Q: A phenylalanine on a loop of MraZ, a bacterial transcriptional regulator, meets two helices of a 65-residue minibinder.

The target reads: MFIGEYQHAIDGKGRLAIPAKFRKQLARQAVVTRGLDNCLFVYPLTEWKELAEKLAALPMSQANSRAFARLMLAGAMDVDMDSQGRVLLPEYLREYAGLKKETVVVGLFNRLEIWDRTVWEKYRTKTEKQAEQIAEQMGELGV

The starting binder reads: SKKKLREILLQSFTSIFLALQKYAKKNGGMSEEELQKAYNRFWDAFLQLIKEDPDFFDEVRKNNQ

This is the structural model for those sequences.
């Protein structure tokens, strides 16, 4: 389970060090793809295979199912973590997420997310407010 | 209610993730397994809305642009 947020920088070749806390659980083979927000999703290969099966089972006759599957599958790239714990982020994915030099890597239980640091700081203010409101409602939702 | 769940799911999984952690703190803690199961229930609900609600994913993308 991935939990926490860590600030890391992308080097001149587009490599990003995975936080040391996350490296064992992510393992060597991972998949990076487009996130639902202005970020990247990074899955361990085993978690990716489970998601990909769910995406493949979506009804392709429906526009929403095609759009969601296209977002996640068409952008996906296999990446290997090198001996220094870094992964190469393809340029098209860095452009999608607006990544500059400084990033934040966030653990979200079964995946990591990579955010541009400036975008994350603005987004986090909004999400902190939303999270307080959602937490108050969780008893009503049966959590 | 289903309407409240839809409104929550239009926001973001980062907000849901933070909310689960805040809820757990207020209610005496939750194990890693309990947190994972709760998070997975939200994810499964998100996938169900993708299937059932023709406007939902367009609204998700609009909220994130």
């Amino acid at each position: 389970m991935f939990i926490g947020e860590y600030q890391h920088a992308i080097d001149g070749k587009g490599r990003l060090a995975i936080p040391a806390k996350f490296r064992k659980q992510l393992a060597r083979q991972a998949v990076v793809t487009r996130g639902l927000d202005n970020c990247l999703f990074v899955y361990p290969l085993t978690e990716w295979k489970e998601l990909a099966e769910k995406l493949a089972a979506l009804p392709m006759s429906q526009a929403n199912s095609r759009a969601f599957a296209r977002l996640m599958l068409a952008g996906a790239m296999d990446v290997d973590m090198d001996s220094q714990g870094r992964v190469l982020l393809p340029e098209y994915l860095r452009e999608y997420a607006g990544l500059k030099k400084e990033t934040v890597v966030v653990g979200l239980f079964n995946r990591l997310e990579i955010w541009d640091r400036t975008v994350w700081e603005k987004y986090r203010t909004k999400t902190e407010k939303q999270a307080e409101q959602i937490a108050e409602q969780m008893g009503e939702l049966g959590v | 209610s289903k309407k409240k769940l839809r409104e929550i799911l239009l926001q973001s999984f980062t907000s849901i993730f933070l909310a689960l952690q805040k809820y757990a703190k207020k209610n005496g803690g939750m194990s890693e397994e309990e947190l994972q199961k709760a998070y997975n229930r939200f994810w499964d609900a998100f996938l169900q809305l993708i299937k059932e609600d023709p406007d939902f994913f367009d609204e998700v993308r609009k909220n994130n642009q």

How are changes to this binder judged?

A: All structures and binding outcomes here are computed, with nothing measured at the bench. Each mutant is compared with the reference, the best design so far. Swapped residues belong to the binder, and the partners they touch, such as that phenylalanine, Phe109, belong to the target.

Q: What does A19G+F57Y do? Ala19 sits against Ala131, Ile134, Ala135 and Met138, and Phe57 against Asn64, Ala67 and Phe68.

A: The pair is predicted to boost binding and becomes the reference. Tyr57 keeps the same partners, while Gly19 only grazes the target helix. Losing the methyl may let the helices settle together, though either swap could be responsible.

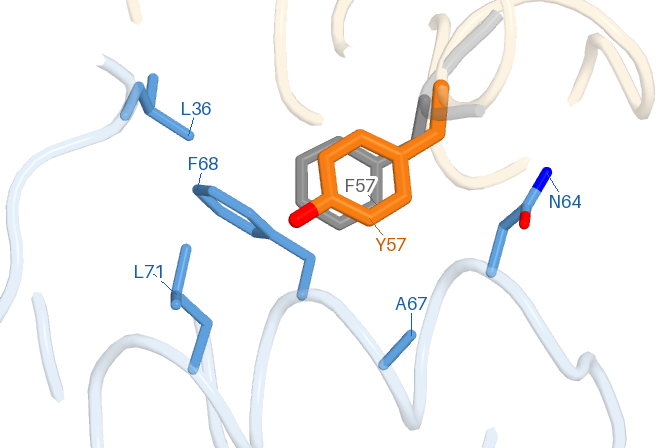
F57Y near target Asn64, Ala67 and Phe68, with the old side chain gray, the new one orange and target residues blue. Dashes in these pictures mark polar contacts in a single prediction; only those that persist from model to model count as bonds in the text.

Q: And K4I+F17Y? Lys4 pairs with Glu140, and Phe17 rests on Leu108, Phe109 and Arg111.

A: Predicted binding is essentially unchanged, so the reference stands. Ile4 trades the salt bridge for packing, and Tyr17 hydrogen-bonds to the Gly107 backbone. Gains and losses may cancel.

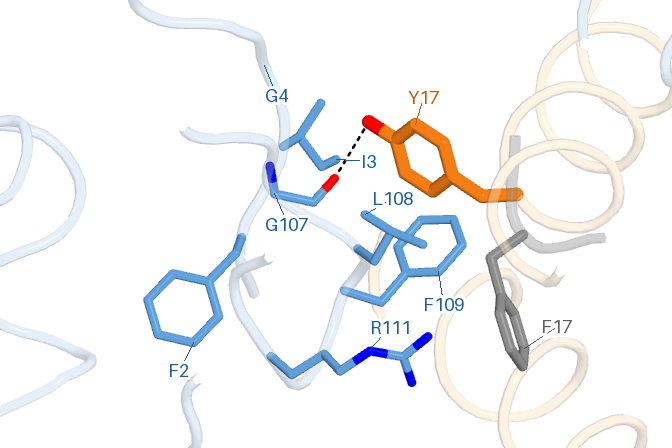
F17Y beside target Gly107, Leu108 and Phe109.

Q: F17M+K26L+L47R+P54L alters that same ring, Lys26's salt bridge to Glu132, Leu47's packing on Lys54 and Phe68, and Pro54's backbone bond to Asn64. What follows?

A: This is predicted to diminish binding sharply. No reliable bound arrangement emerges, so there are no contacts to read. Arginine beside the target's Lys54 is one suspect.

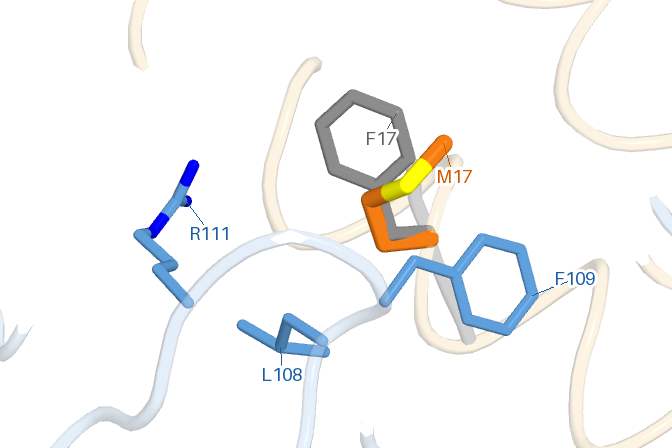
F17M with target Leu108, Phe109 and Arg111.

Q: What about F13Y+Y23R+Q36R+Y57F? Phe13 touches Leu36 and Phe41, Tyr23 spans Ala135, Met138, Gly139 and Val143, Gln36 bonds to Asn110, and Tyr57 lies on Phe68.

A: Together they are predicted to diminish binding. Tyr13 reaches Arg111, Arg36 pairs with Glu47, and Phe57 keeps its neighbors, but Arg23 loses Gly139. A flat ring may cover that nonpolar patch better.

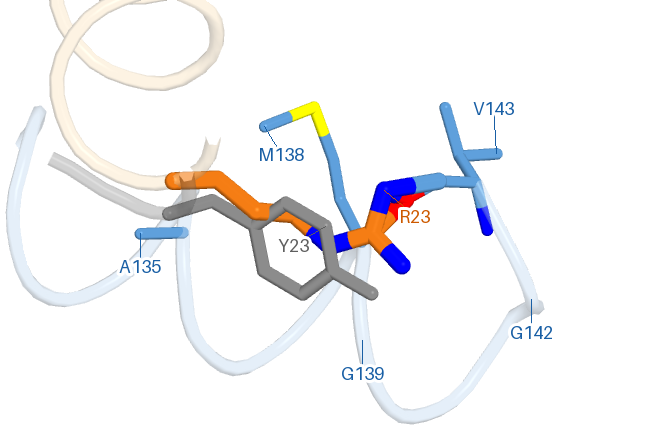
Y23R near target Ala135, Met138, Gly139 and Val143.

Q: In G19Y+P54Y, tyrosines replace the glycine skimming Ala131 and the proline bonded to Asn64. How does it fare?

A: The prediction is that they greatly diminish binding. Tyr54 keeps the backbone bond. Tyr19 presses on Ala131 and Ala135, and the binder's Ser15 loses Gln130, suggesting that the ring wedges the helices apart.

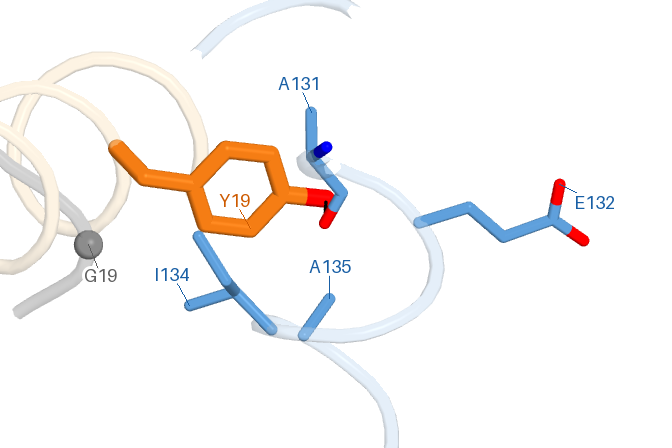
G19Y facing target Ala131 and Ala135.

Q: G19R+F46A changes that glycine and Phe46, which contacts Leu36 and Phe68. What happens?

A: It is predicted to diminish binding severely, and no trustworthy complex forms. Crowding at 19 and a cavity at 46 are both plausible causes.

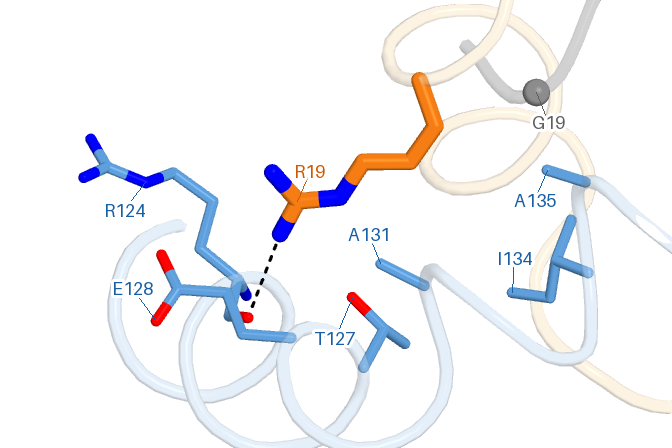
G19R near target Thr127, Ala131 and Ile134.

Q: How about K4R+L18N+G19A+N64L? Lys4 pairs with Glu140, Leu18 touches Leu108, Gly19 skims Ala131, and the binder's Asn64 meets Asp37.

A: The set is expected to diminish binding. Arg4 keeps the salt bridge, Ala19 regains its packing, and Leu64 adds Leu36. Asn18 makes little contact, and the binder's Thr14 loses its bond to Glu113, so helix 2 may sit less well.

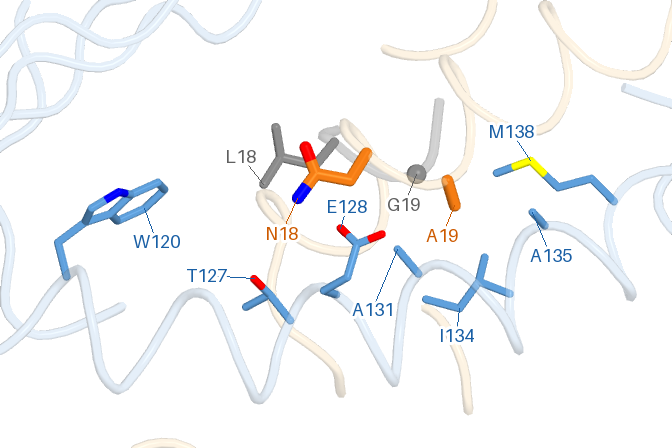
G19A and L18N opposite target Thr127, Ala131 and Ile134.

Q: And L20F+Y23K+R61H+N64S? Leu20 bridges Phe109 and Met138, Tyr23 covers Met138 through Val143, Arg61 brushes the target's Asn64, and the binder's Asn64 meets Asp37.

A: These swaps are predicted to diminish binding. Phe20 loses Phe109, Lys23 stops packing on Gly139 and Val143, His61 has no stable partner, and Ser64 makes a backbone bond to Asn38. Thinner nonpolar coverage is a likely cost.

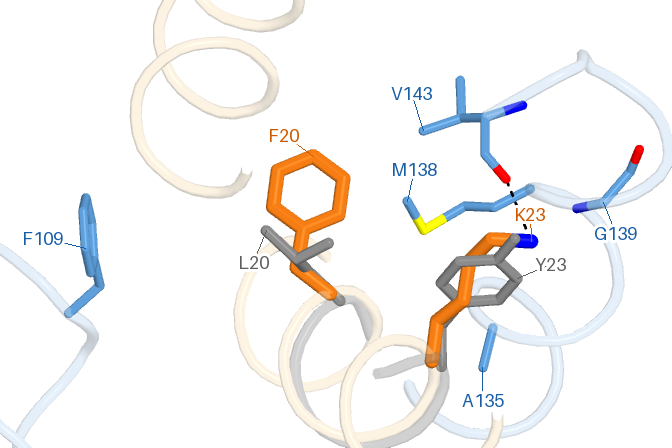
Y23K and L20F around target Phe109, Met138 and Val143.

Q: What of F13L+Y39F? Phe13 lies on Leu36 and Phe41, and Tyr39 on Phe109 and Asn110.

A: The model has them diminish binding steeply. Leu13 retains only Leu36, and Phe39 keeps both partners. Such modest contact changes do not explain so large a drop.

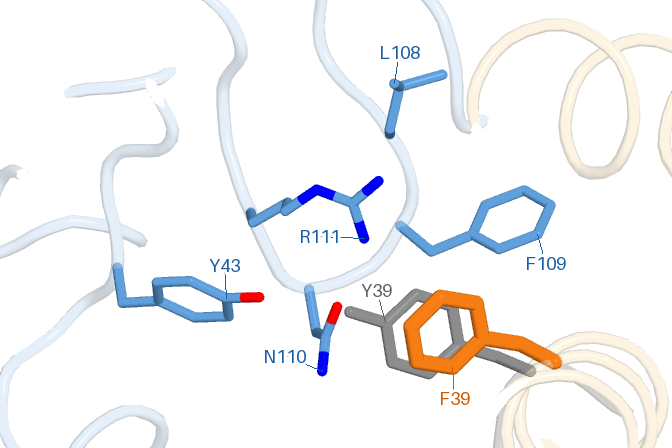
Y39F beside target Phe109, Asn110 and Arg111.

Q: Take I8F+Q11H+L18I+L20I. Ile8 touches Ile134, Gln137 and Leu141, Gln11 bonds to Gln130, Leu18 meets Leu108, and Leu20 meets Phe109 and Met138. The result?

A: The mutant is predicted to diminish binding. Phe8 gains neighbors, Ile18 shifts to Ala131, and Ile20 keeps its partners, but His11 drops the hydrogen bond. That loss may contribute, as may two beta-branched residues, which suit a helix less than leucine.

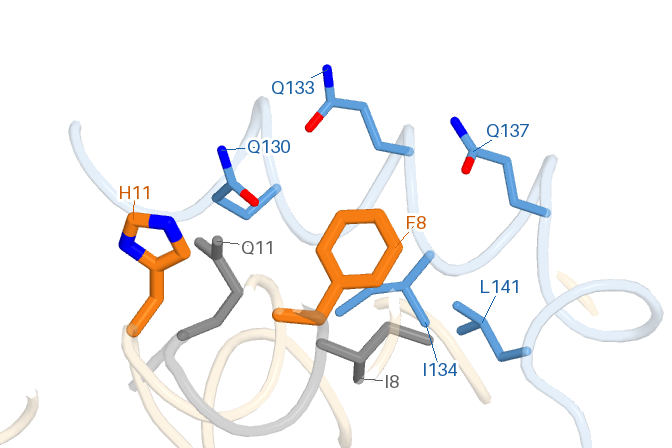
I8F and Q11H along target Gln130, Ile134, Gln137 and Leu141.

Q: L20G+E32F replaces that bridging leucine and a glutamate resting on Met1. What then?

A: It should, by the prediction, diminish binding heavily. Phe32 reaches Ile3 and Phe109, but Gly20 scarcely meets Met138. Glycine here probably leaves a hole and loosens the helix.

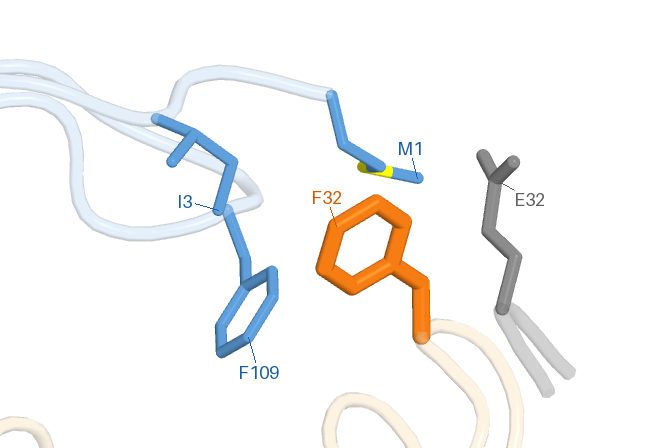
E32F near target Met1, Ile3 and Phe109.

Q: And S12L+S15V? Ser12 lightly touches Asp37 and Gln130, while Ser15 hydrogen-bonds to Gln130.

A: Both together are predicted to diminish binding. Leu12 puts a greasy group against charged Asp37, and Val15 lodges among Thr127, Gln130 and Ala131 without the bond. This corner may prefer small side chains.

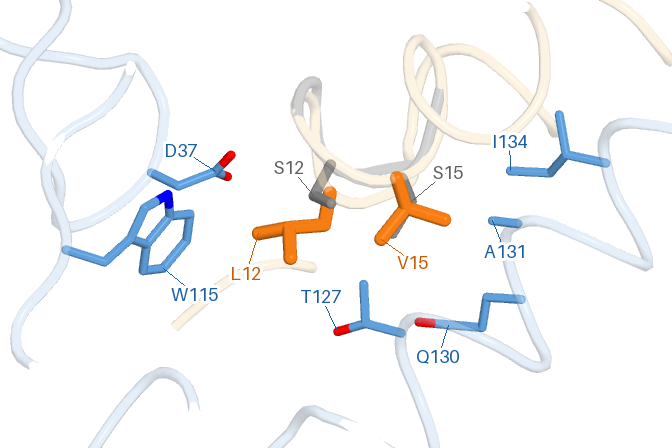
S15V and S12L near target Asp37, Thr127 and Gln130.

Q: What about K4I+F13P+S15A+I50V? Lys4 pairs with Glu140, Phe13 touches Leu36 and Phe41, Ser15 bonds to Gln130, and Ile50 meets Asn64 and Ser65.

A: This combination is predicted to boost binding and is the new reference. Ile4 lies on Gln137 and Leu141, Pro13 keeps Leu36, Ala15's backbone bonds to Tyr123, and Val50 finds Leu58 and Phe68. Proline suits the start of a helix and may help reseat helix 2, though no swap is isolated.

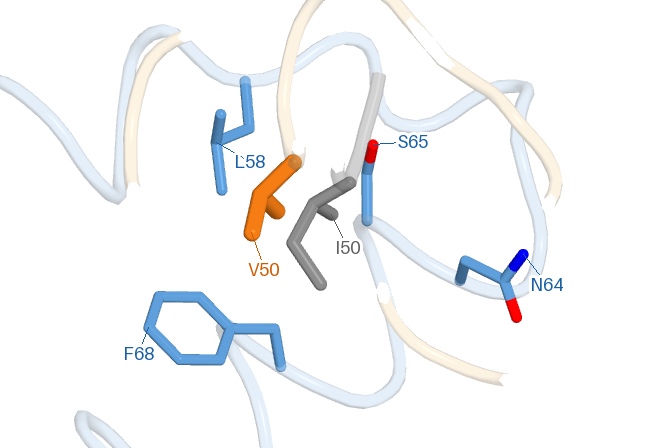
I50V among target Leu58, Asn64, Ser65 and Phe68.

Q: In A38I+D58A, the old residues only brush Val143 and Asn64, respectively. Does it matter?

A: The two are predicted to boost binding, and both are carried forward. The new side chains stay just as peripheral, so contacts offer no explanation. Alanine may stabilize helix 4 better than aspartate.

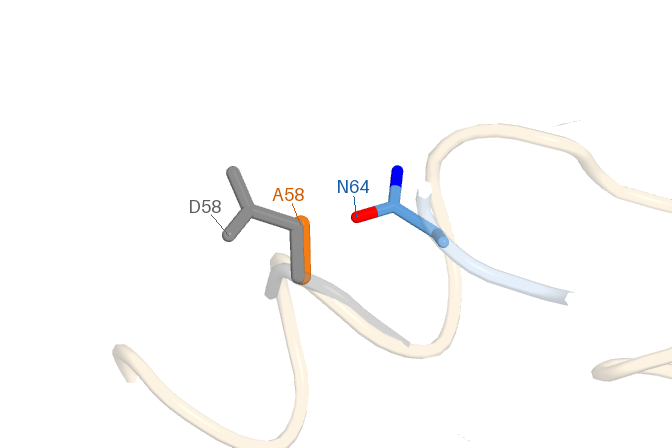
D58A near the target's Asn64.

Q: How does F17Y+K22V+L35Q+Q36N do? Phe17, Leu35 and Gln36 all touch Phe109, and Lys22 pairs with Glu128.

A: The modelled effect is to boost binding, making this the reference. Tyr17 adds Val106 and a bond to the Gly107 backbone, Val22 lies on Ala131, Glu132 and Ala135, and Gln35 and Asn36 keep Phe109. Snugger packing may outweigh the lost salt bridge. F17Y also appears in an earlier neutral mutant, so it cannot simply take the credit.

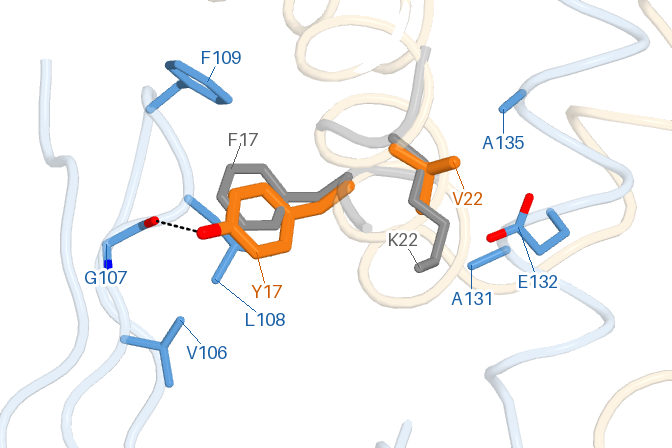
F17Y and K22V with target Val106, Gly107, Phe109, Ala131 and Ala135.

Q: And Y17W+E32N, where Tyr17 holds that Gly107 bond and Glu32 touches Ile3?

A: Predicted binding stays about level, and the reference is kept. Trp17 retains the packing without the bond, and Asn32 adds Met1. An aromatic ring may matter more here than the hydroxyl.

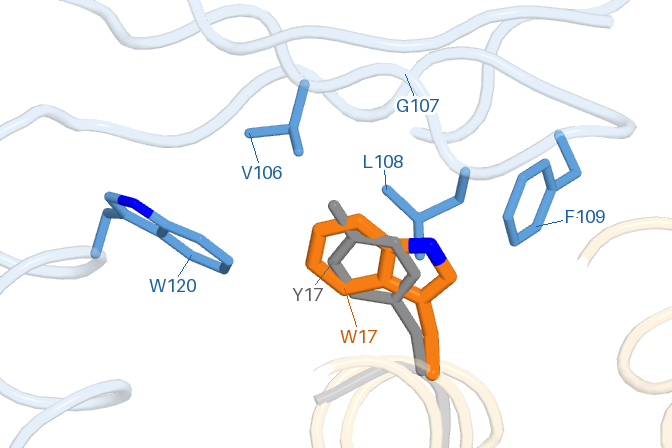
Y17W against target Val106, Leu108 and Phe109.

Q: What does F42I+F46V do? Phe42 contacts Met138, Leu141 and Val143, and Phe46 contacts Leu36 and Phe68.

A: It is predicted to diminish binding drastically. Ile42 hardly reaches Met138, and Val46 has no lasting contact. The shorter side chains apparently cannot span the gap.

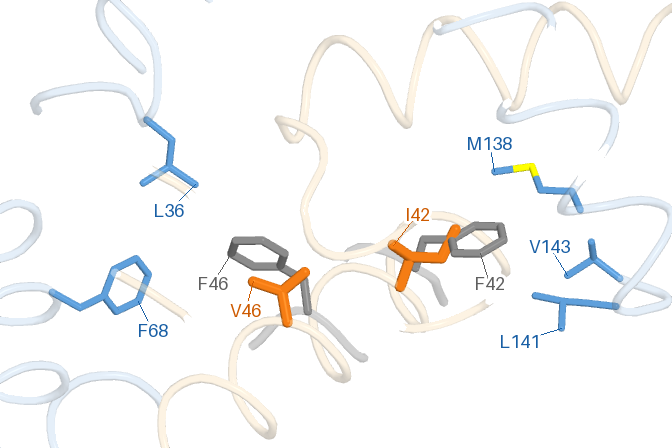
F42I and F46V with target Leu36, Phe68, Met138, Leu141 and Val143.

Q: And T14L+Y57L? Thr14 bonds to Glu113 amid Leu108, Trp115, Trp120 and Tyr123, while Tyr57 touches Leu36, Asn64, Ala67 and Phe68.

A: These are expected to diminish binding by a wide margin. Leu14 keeps the packing but cannot bond to Glu113, and Leu57 loses Leu36 and Ala67. Covering a carboxylate without a polar partner is probably costly.

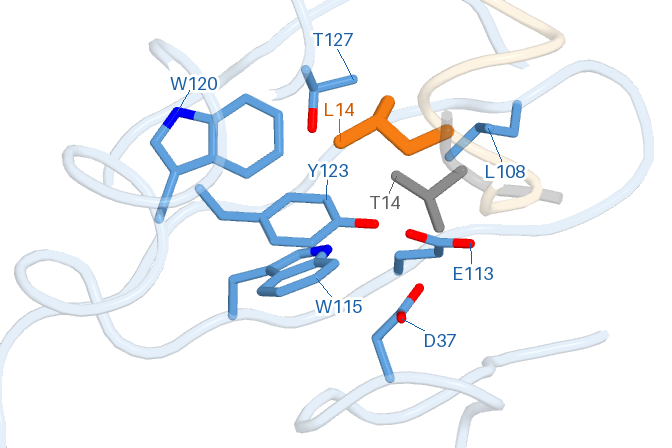
T14L among target Glu113, Trp115, Trp120 and Tyr123.

Q: What about E7D+G19W+Q35V+D53Y? Glu7 bonds to Gln137, Gly19 skims the Ala131 helix, Gln35 touches Phe109, and Asp53 brushes Gln62.

A: They are predicted to diminish binding strongly. Asp7, Val35 and Tyr53 hold no steady partners. Trp19 makes new contacts from Thr127 to Met138, yet the binder's Gln11 loses Gln130, again suggesting that bulk at 19 displaces its neighbors.

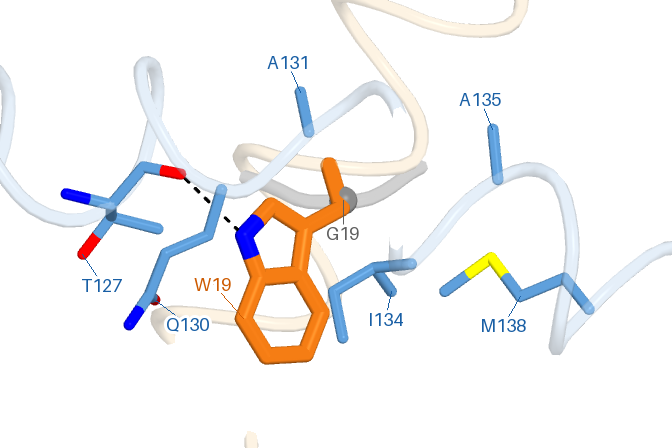
G19W against target Thr127, Ala131, Ile134 and Met138.

Q: Which design is best overall?

A: The one completed by F17Y+K22V+L35Q+Q36N, which also carries A19G+F57Y, K4I+F13P+S15A+I50V and A38I+D58A. It is predicted to bind far better than the start, with a confidently modelled interface.

Its sequence is: SKKILREILLQSPTAIYLGLQVYAKKNGGMSEEEQNKIYNRFWDAFLQLVKEDPDFYAEVRKNNQ

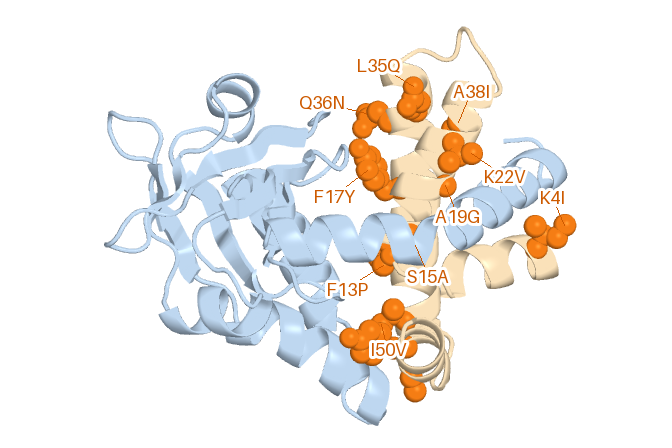
The final complex, with the target pale blue, the binder pale orange and side chains that differ from the start as orange spheres.

Q: So what does MraZ want from a binder?

A: Swaps come in groups, so each preference is an inference. The predictions favor aromatic rings at binder positions 17 and 39 by the Phe109 loop, 23 and 42 over Met138 and Val143, and 46 and 57 by Leu36 and Phe68. They favor leucine at 20 between Phe109 and Met138, threonine at 14 to bond with Glu113, and glutamine at 11 for Gln130. Small residues suit 12 and 15, and glycine suits 19, where the helices pass closely. The salt bridges from 4 and 22 appear dispensable.

They disfavor bulk at 19, long positive side chains at 23, a leucine at 14, and hollowing out 20, 42 or 46.